Engineer: The target is type-1 glutamine synthetase 1 (glnA1) from Dictyostelium discoideum: PRNSLQRAIDRLKNKFGISLKGSFEEEFYLIKKGDNNNSSVASLLNSIEKLDHGTFANYHSLDCYGDILEKITNALEEQGLPIEQLLSESGSGQFEITIDYTDIMEACDRHIIVRQTINSIASYNGYIATFIPKPFDGLVGSGCHAHLSLWDTNDSNLTPDANGECGLSLVNQFFIGGLLKHSKSLTALFNTTPNSYKRLKPFYWSGCNVSWGLDNKESFIRIPSSPFSATDGCSNFEIKTIDHTSNPYLAMAGIIHAGFDGIENSIAPPPPTSLFDQSVLNNQLIPSNFEDAIQSLKENHYLCENIGNDISNAFIHVKLAENKILKELSDDDQILKLLELF

The starting nanobody, numbered sequentially rather than by antibody convention, is: QLQLVESGGGLVQAGGSLRLSCTASSFTWTMGWFRQGPGKEREFVASISQSGGYTYYADSVKGRFTISRDNAKNTLYLQMNSLKSEDTAVYYCAASVAYYGGGRLLTSEGDYDFWGKGTRVTVSS

Computed backbone of the complex, before any changes:
Amino acid sequence: PRNSLQRAIDRLKNKFGISLKGSFEEEFYLIKKGDNNNSSVASLLNSIEKLDHGTFANYHSLDCYGDILEKITNALEEQGLPIEQLLSESGSGQFEITIDYTDIMEACDRHIIVRQTINSIASYNGYIATFIPKPFDGLVGSGCHAHLSLWDTNDSNLTPDANGECGLSLVNQFFIGGLLKHSKSLTALFNTTPNSYKRLKPFYWSGCNVSWGLDNKESFIRIPSSPFSATDGCSNFEIKTIDHTSNPYLAMAGIIHAGFDGIENSIAPPPPTSLFDQSVLNNQLIPSNFEDAIQSLKENHYLCENIGNDISNAFIHVKLAENKILKELSDDDQILKLLELF
Amino acid sequence: QLQLVESGGGLVQAGGSLRLSCTASSFTWTMGWFRQGPGKEREFVASISQSGGYTYYADSVKGRFTISRDNAKNTLYLQMNSLKSEDTAVYYCAASVAYYGGGRLLTSEGDYDFWGKGTRVTVSS
């Protein structure tokens, strides 16, 4: 998979002189281990609610979790991982960490180390860190959002154009057009478990609409604005649907080949949508389950061939087998099984 | 809810010193001091990282004010020396809910999520 990403990076650079930079927003829950080692989903949720004292989570989370969060940030910085930001998220016990953006291969390598470090530090300090997309029905899900930008051979950011639609250059709009064209197939690479699809619902800010727009949290592609967007354009775009069940190397290889198709064939994206304009969103969603997503990928010969047919076939066979096993479990037993993996 | 409570304000003669304190009810990342003088907008004074290893000061107070913190007590301090009449203001404690790496120090009001009610410092000539 890492070699598949390198071939995708080389392909984009050799044909168009474009490289991809990015970072991941890594969302996760911290669950303090209880006397019985948190042997049920109810006991895990009770552990979170007990620490939270049943109040609004954002600022209470620092009171309850400050010491463990400090250990996590210290460990990451000692490993040379430049943390951009760590903050409390909407869920009780939920946090988000973002590492500084960099070349996309290095960003993927850093993603692996960040997850390993958080899990290790949590475990040694009496916590469980979980990156499961939807561990608790009553709490918000955990995503792994990717922020991406296109750069030229002179290390200049090609993504912004203050005069372009949503503050984006035309080449970046074509890249997005390709992403939207392939979005249903990419979902198989981004969201690889039955649990993933419990998060991917309209109005959950998961990005399940096949659309794009400025600050639109319901779109597959969100364009973040800044105070400088009107003068300088928007510096990056965000793919909202990715979760931690994805292999980051395969996910990014798929992204690059999809964006390559958009640029090579000048595929204009549809008109952008806003969070307050739902009329365009009602007709197209990403697949609502893994079987439909994987079927879309199977039929996408362009993506499968460019990723590598052997790699794509292996991914498809392994993930279908894993999904079959998981779907035979109750919802709660799936969560307990996924805790061993994510 | 994080609560920030300032203390230590008062009346002092020009050239004198005061030490402001701010007690936080829980863990905080970056903390800072802001002030609002009569008829003026609130302005940045100083900030300090969670570890205490990085500090930053507004030009108007650099060399005269020292920011520090005691994490065991969840308390932020501002030692104000060589006070001038233009230092007269209500001083506000502020804290960020987010960690920012790379020694990034927060100098804008919008960087801070929690605010105290303020403590008044009056410097007489």

Analyst: All structures and binding changes here are computed by a model, not measured.

Engineer: The first round swaps binder Phe27 to Leu, Val97 to Leu and Ala98 to Tyr. Phe27 touches target Leu62 and Gly66, Val97 touches Leu62, and Ala98 touches Leu87. Does the nanobody bind more or less avidly?

Analyst: Far less avidly, the prediction says, so the start remains our template. No reliable binding pose emerges. Tyrosine may crowd alanine's spot, but no single swap can be blamed.

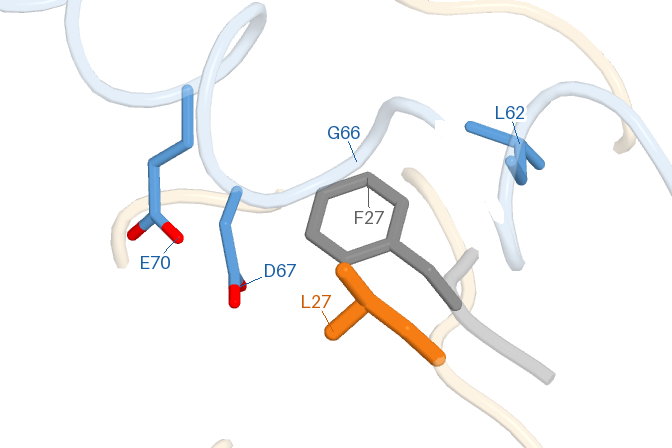
Phe27 to Leu, with the old side chain gray, the new orange, and target Leu62, Gly66, Asp67 and Glu70 blue. Each close-up shows one of several predicted models, with close polar atoms joined by dashes; the description keeps to bonds found in a majority of the models.

Engineer: Next come Trp29 to Leu, Ala98 to Thr and Phe114 to Thr. Trp29 rests on target Leu62 and Leu69, Ala98 on Leu87, and Phe114 on Tyr59. Is the effect on affinity positive, negative or null?

Analyst: Strongly negative, as modelled. The binder cannot be placed with confidence. Shrinking two aromatics may remove hydrophobic cover from the target's helical surface.

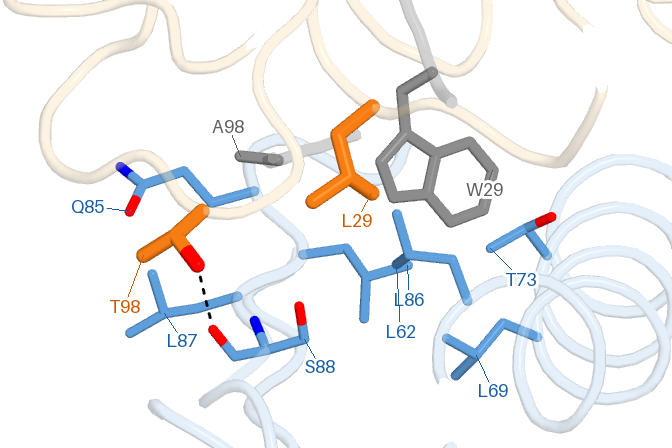
Trp29 to Leu and Ala98 to Thr, with target Leu62, Leu69 and Leu87.

Engineer: Take Tyr99 to Val, Tyr100 to Asn and Gly101 to Trp. Tyr99 lies against target Thr73, Ile83 and Leu86, hydrogen-bonds to Glu77 and pairs backbones with Leu86. Tyr100 touches target Gln85, and Gly101 pairs backbones with Ile83. Enhancing, neutral or detrimental?

Analyst: Predicted to be severely detrimental, with no dependable pose. Together the swaps probably disrupt the loop's fit along the target's strand.

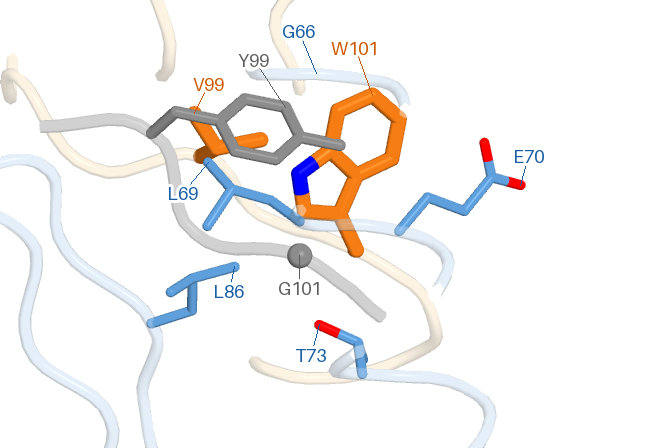
Tyr99 to Val and Gly101 to Trp, the old binder overlaid on the new pose, with target Leu69, Thr73 and Leu86.

Engineer: Could Phe27 to Trp, Val97 to Ile and Ala98 to Val boost binding? The old residues cover target Leu62, Gly66 and Leu87.

Analyst: Yes, a boost is predicted, and this becomes the template. Those contacts persist, Trp27 adds a backbone hydrogen bond to target Asp63, and Val98 reaches Gln85, although binder Phe114 leaves Tyr59. Modestly larger side chains may fill the space better, but the credit belongs to the set.

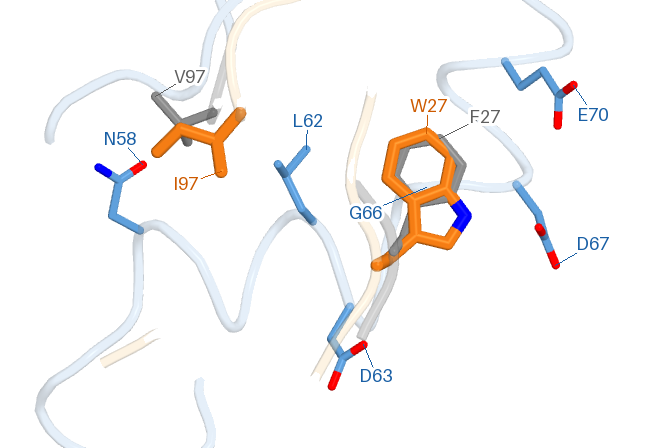
Phe27 to Trp and Val97 to Ile, with target Leu62, Asp63 and Gly66.

Engineer: Binder Gln50 only grazes target Glu70. What does Gln50 to Thr do to complex formation?

Analyst: It is predicted to be disfavoured. Threonine also just brushes Glu70. Some packing appears elsewhere, but binder Trp27 loses its bond to Asp63. A shorter neutral side chain may serve this acidic patch less well.

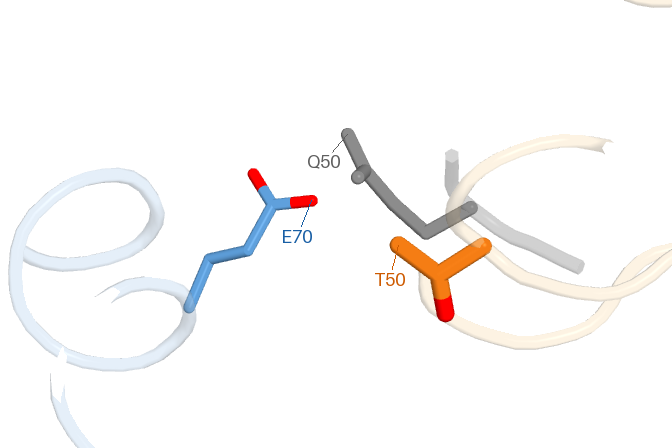
Gln50 to Thr, with target Glu70.

Engineer: Binder Ser26 skims target Tyr59 and Asp63. Does Ser26 to Lys make the binder stickier?

Analyst: No, far less sticky in the model. Lysine lies against both residues and other contacts form, yet binder Gly101 loses its backbone bond to Ile83. The long side chain may shift the binder's seating.

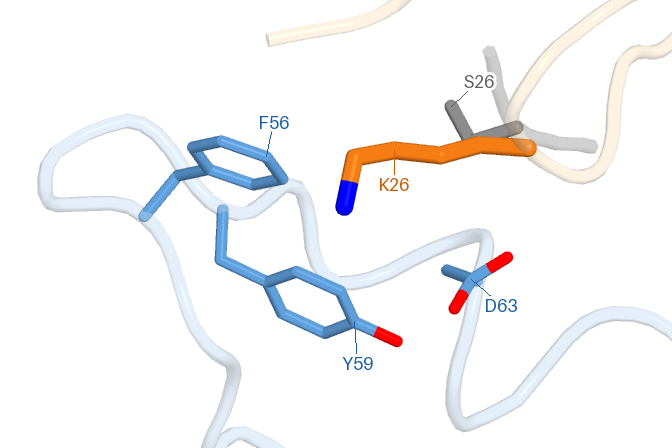
Ser26 to Lys, with target Phe56, Tyr59 and Asp63.

Engineer: Binder Trp27 contacts target Leu62, Asp63 and Gly66, while Val98 meets Gln85 and Leu87. After Trp27 to Phe and Val98 to Leu, is binding more or less avid?

Analyst: Much less avid, by prediction, and no convincing pose remains. Phe27 is tolerated in the start, which casts suspicion on leucine's shape at 98 without isolating it.

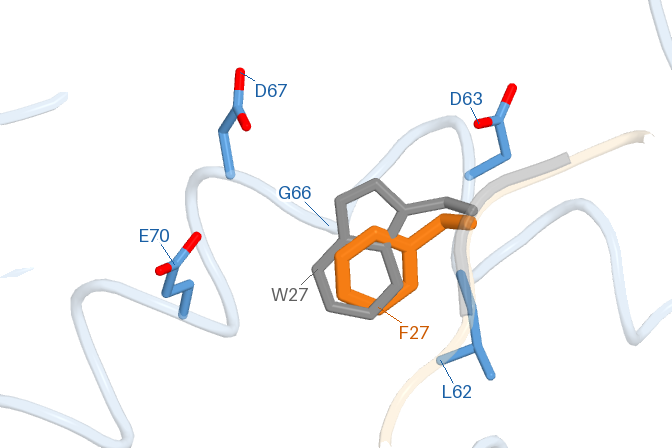
Trp27 to Phe, with target Leu62, Asp63 and Gly66.

Engineer: Now Gln50 to Arg, replacing the glutamine at the edge of target Glu70. Is the effect positive, negative or null?

Analyst: Strongly positive for computed affinity, making this the template. Arginine only brushes target Asp67 and Glu70, but its positive charge plausibly complements both. Binder Ser26 and Trp27 also gain hydrogen bonds to Asp63 and Asp67, respectively.

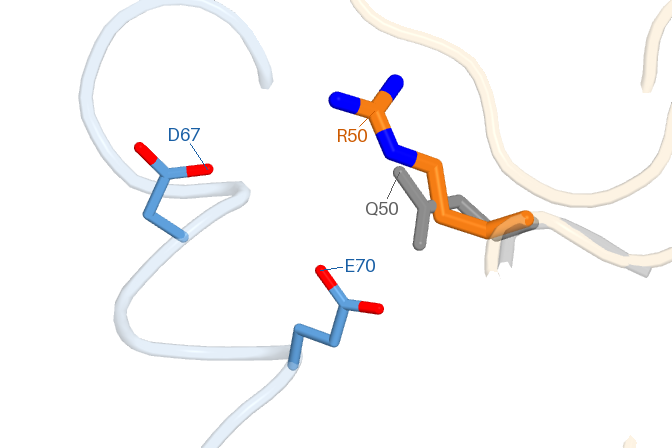
Gln50 to Arg, with target Asp67 and Glu70.

Engineer: Ser26 to Ala replaces the serine now bonded to target Asp63. Enhancing, neutral or detrimental?

Analyst: About neutral, as predicted, so the template keeps serine. Alanine scarcely meets target Tyr59 and Asp63. New contacts elsewhere, including binder Gly102 with Glu77 and Phe114 with Tyr59, may offset the lost bond.

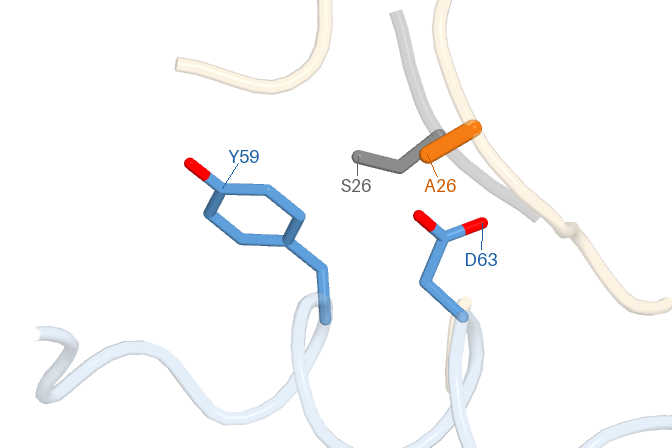
Ser26 to Ala, with target Tyr59 and Asp63.

Engineer: Could Tyr99 to Ile boost binding? The tyrosine engages target Thr73, Glu77, Ile83 and Leu86.

Analyst: No, a steep drop is expected, and the pose becomes uncertain. Isoleucine is hydrophobic too, but probably cannot replace the ring's reach or the hydroxyl's hydrogen bonding.

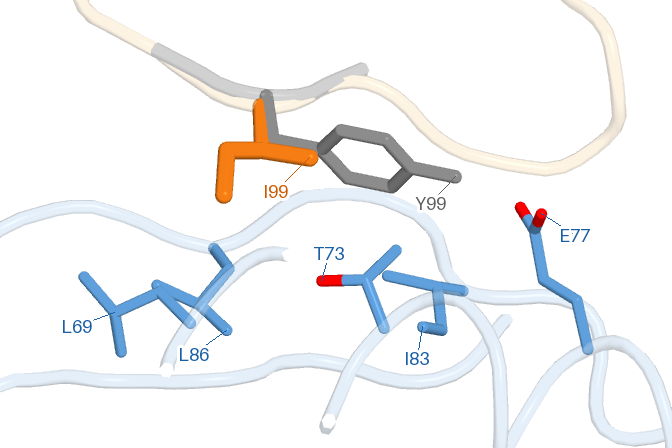
Tyr99 to Ile, with target Thr73, Glu77, Ile83 and Leu86.

Engineer: Binder Ile97 sits against target Leu62. How does Ile97 to Tyr affect complex formation?

Analyst: It is predicted to be heavily disfavoured, with no trustworthy placement. The ring is probably too bulky for a space that accepts valine or isoleucine.

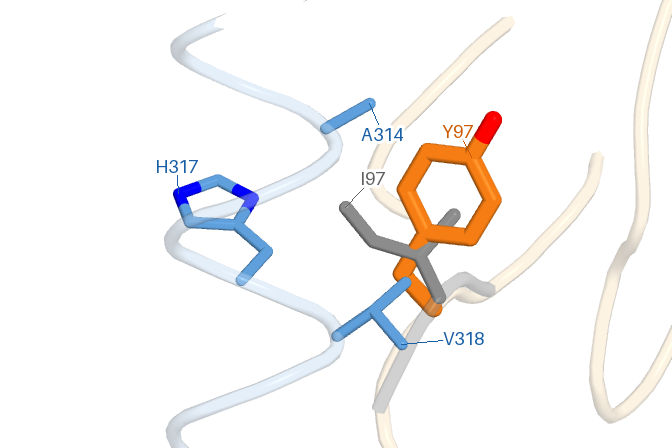
Ile97 to Tyr, the old binder overlaid on the new pose, with target Ala314, His317 and Val318.

Engineer: The template's Ser26 still hydrogen-bonds to target Asp63. Does Ser26 to Gly make it stickier?

Analyst: Yes, stickier in the model, and the template takes it. Glycine hardly contacts target Tyr59 or Asp63, while a backbone bond to Tyr59 passes from binder Gln1 to Trp27. Since alanine brings no gain, backbone freedom may be what helps the neighbouring tryptophan settle.

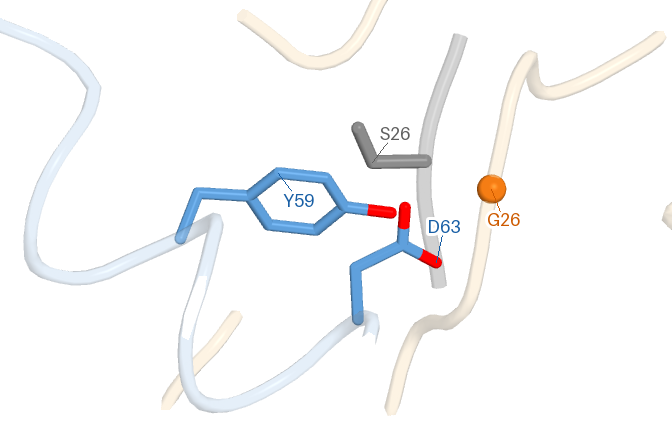
Ser26 to Gly, with target Tyr59 and Asp63.

Engineer: Binder Tyr99 still nestles against target Thr73, Ile83 and Leu86 and bonds to Glu77. After Tyr99 to Trp, is binding more or less avid?

Analyst: Less avid, the model suggests. Tryptophan packs more widely and keeps the backbone pairing with Leu86, but loses the Glu77 hydrogen bond, and binder Gly101 loses its bond to Ile83. Despite gains elsewhere, the larger ring may nudge the loop off the strand.

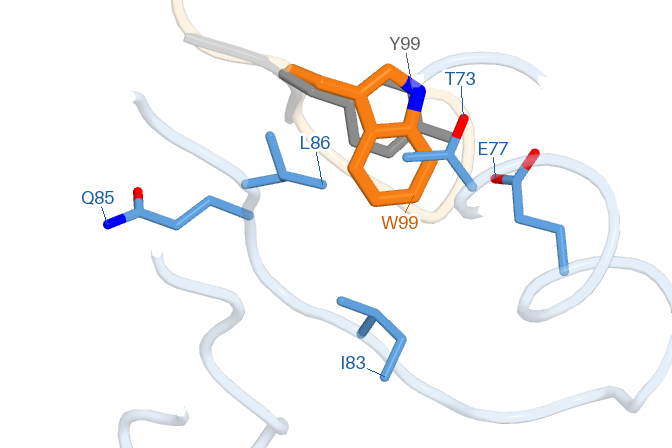
Tyr99 to Trp, with target Thr73, Glu77, Ile83, Gln85 and Leu86.

Engineer: Consider Trp27 to Ala, Tyr99 to Met and Gly101 to Gln. Trp27 spans the target's helical surface from Tyr59 to Glu70, Tyr99 bridges helix and strand, and Gly101 pairs backbones with Ile83 and Glu84. Positive, negative or null?

Analyst: Sharply negative for predicted affinity, leaving no credible pose. Removing two aromatic anchors is a likely cause, though glutamine may also disturb the backbone pairing.

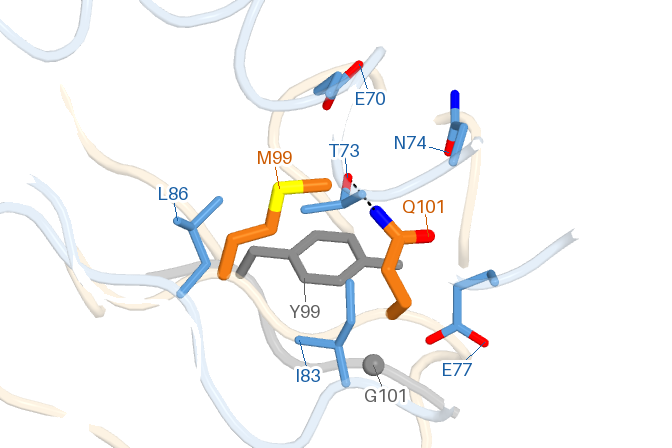
Tyr99 to Met and Gly101 to Gln, with target Thr73, Glu77, Ile83 and Leu86.

Engineer: Which variant ranks highest overall?

Analyst: The one carrying Ser26 to Gly, Phe27 to Trp, Gln50 to Arg, Val97 to Ile and Ala98 to Val. It has a confidently modelled interface and is predicted to bind far better than the start: QLQLVESGGGLVQAGGSLRLSCTASGWTWTMGWFRQGPGKEREFVASISRSGGYTYYADSVKGRFTISRDNAKNTLYLQMNSLKSEDTAVYYCAASIVYYGGGRLLTSEGDYDFWGKGTRVTVSS

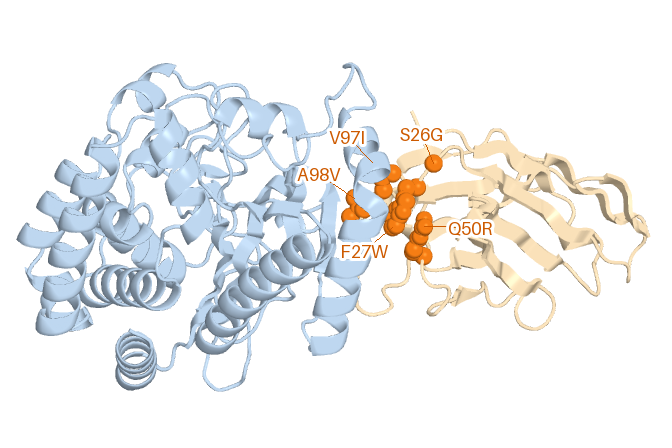
The final complex, with the target pale blue, the binder pale orange and side chains differing from the start as orange spheres.

Engineer: What does this target want from a binder?

Analyst: The predictions favour hydrophobic cover around target Leu62, supplied by binder Trp27, Trp29 and Ile97, with compact Val98 against target Leu87. They favour flexible glycine at binder position 26 and arginine at 50, which forms a salt bridge with target Glu70 in the final model. At 99 they prefer tyrosine, which packs between helix and strand and bonds to target Glu77, while its backbone and that of Gly101 pair with target Leu86, Ile83 and Glu84.

They argue against lysine at 26, threonine at 50, tyrosine at 97, and isoleucine or tryptophan at 99. Bulk at 98 or 101 is also suspect, though only from combined swaps.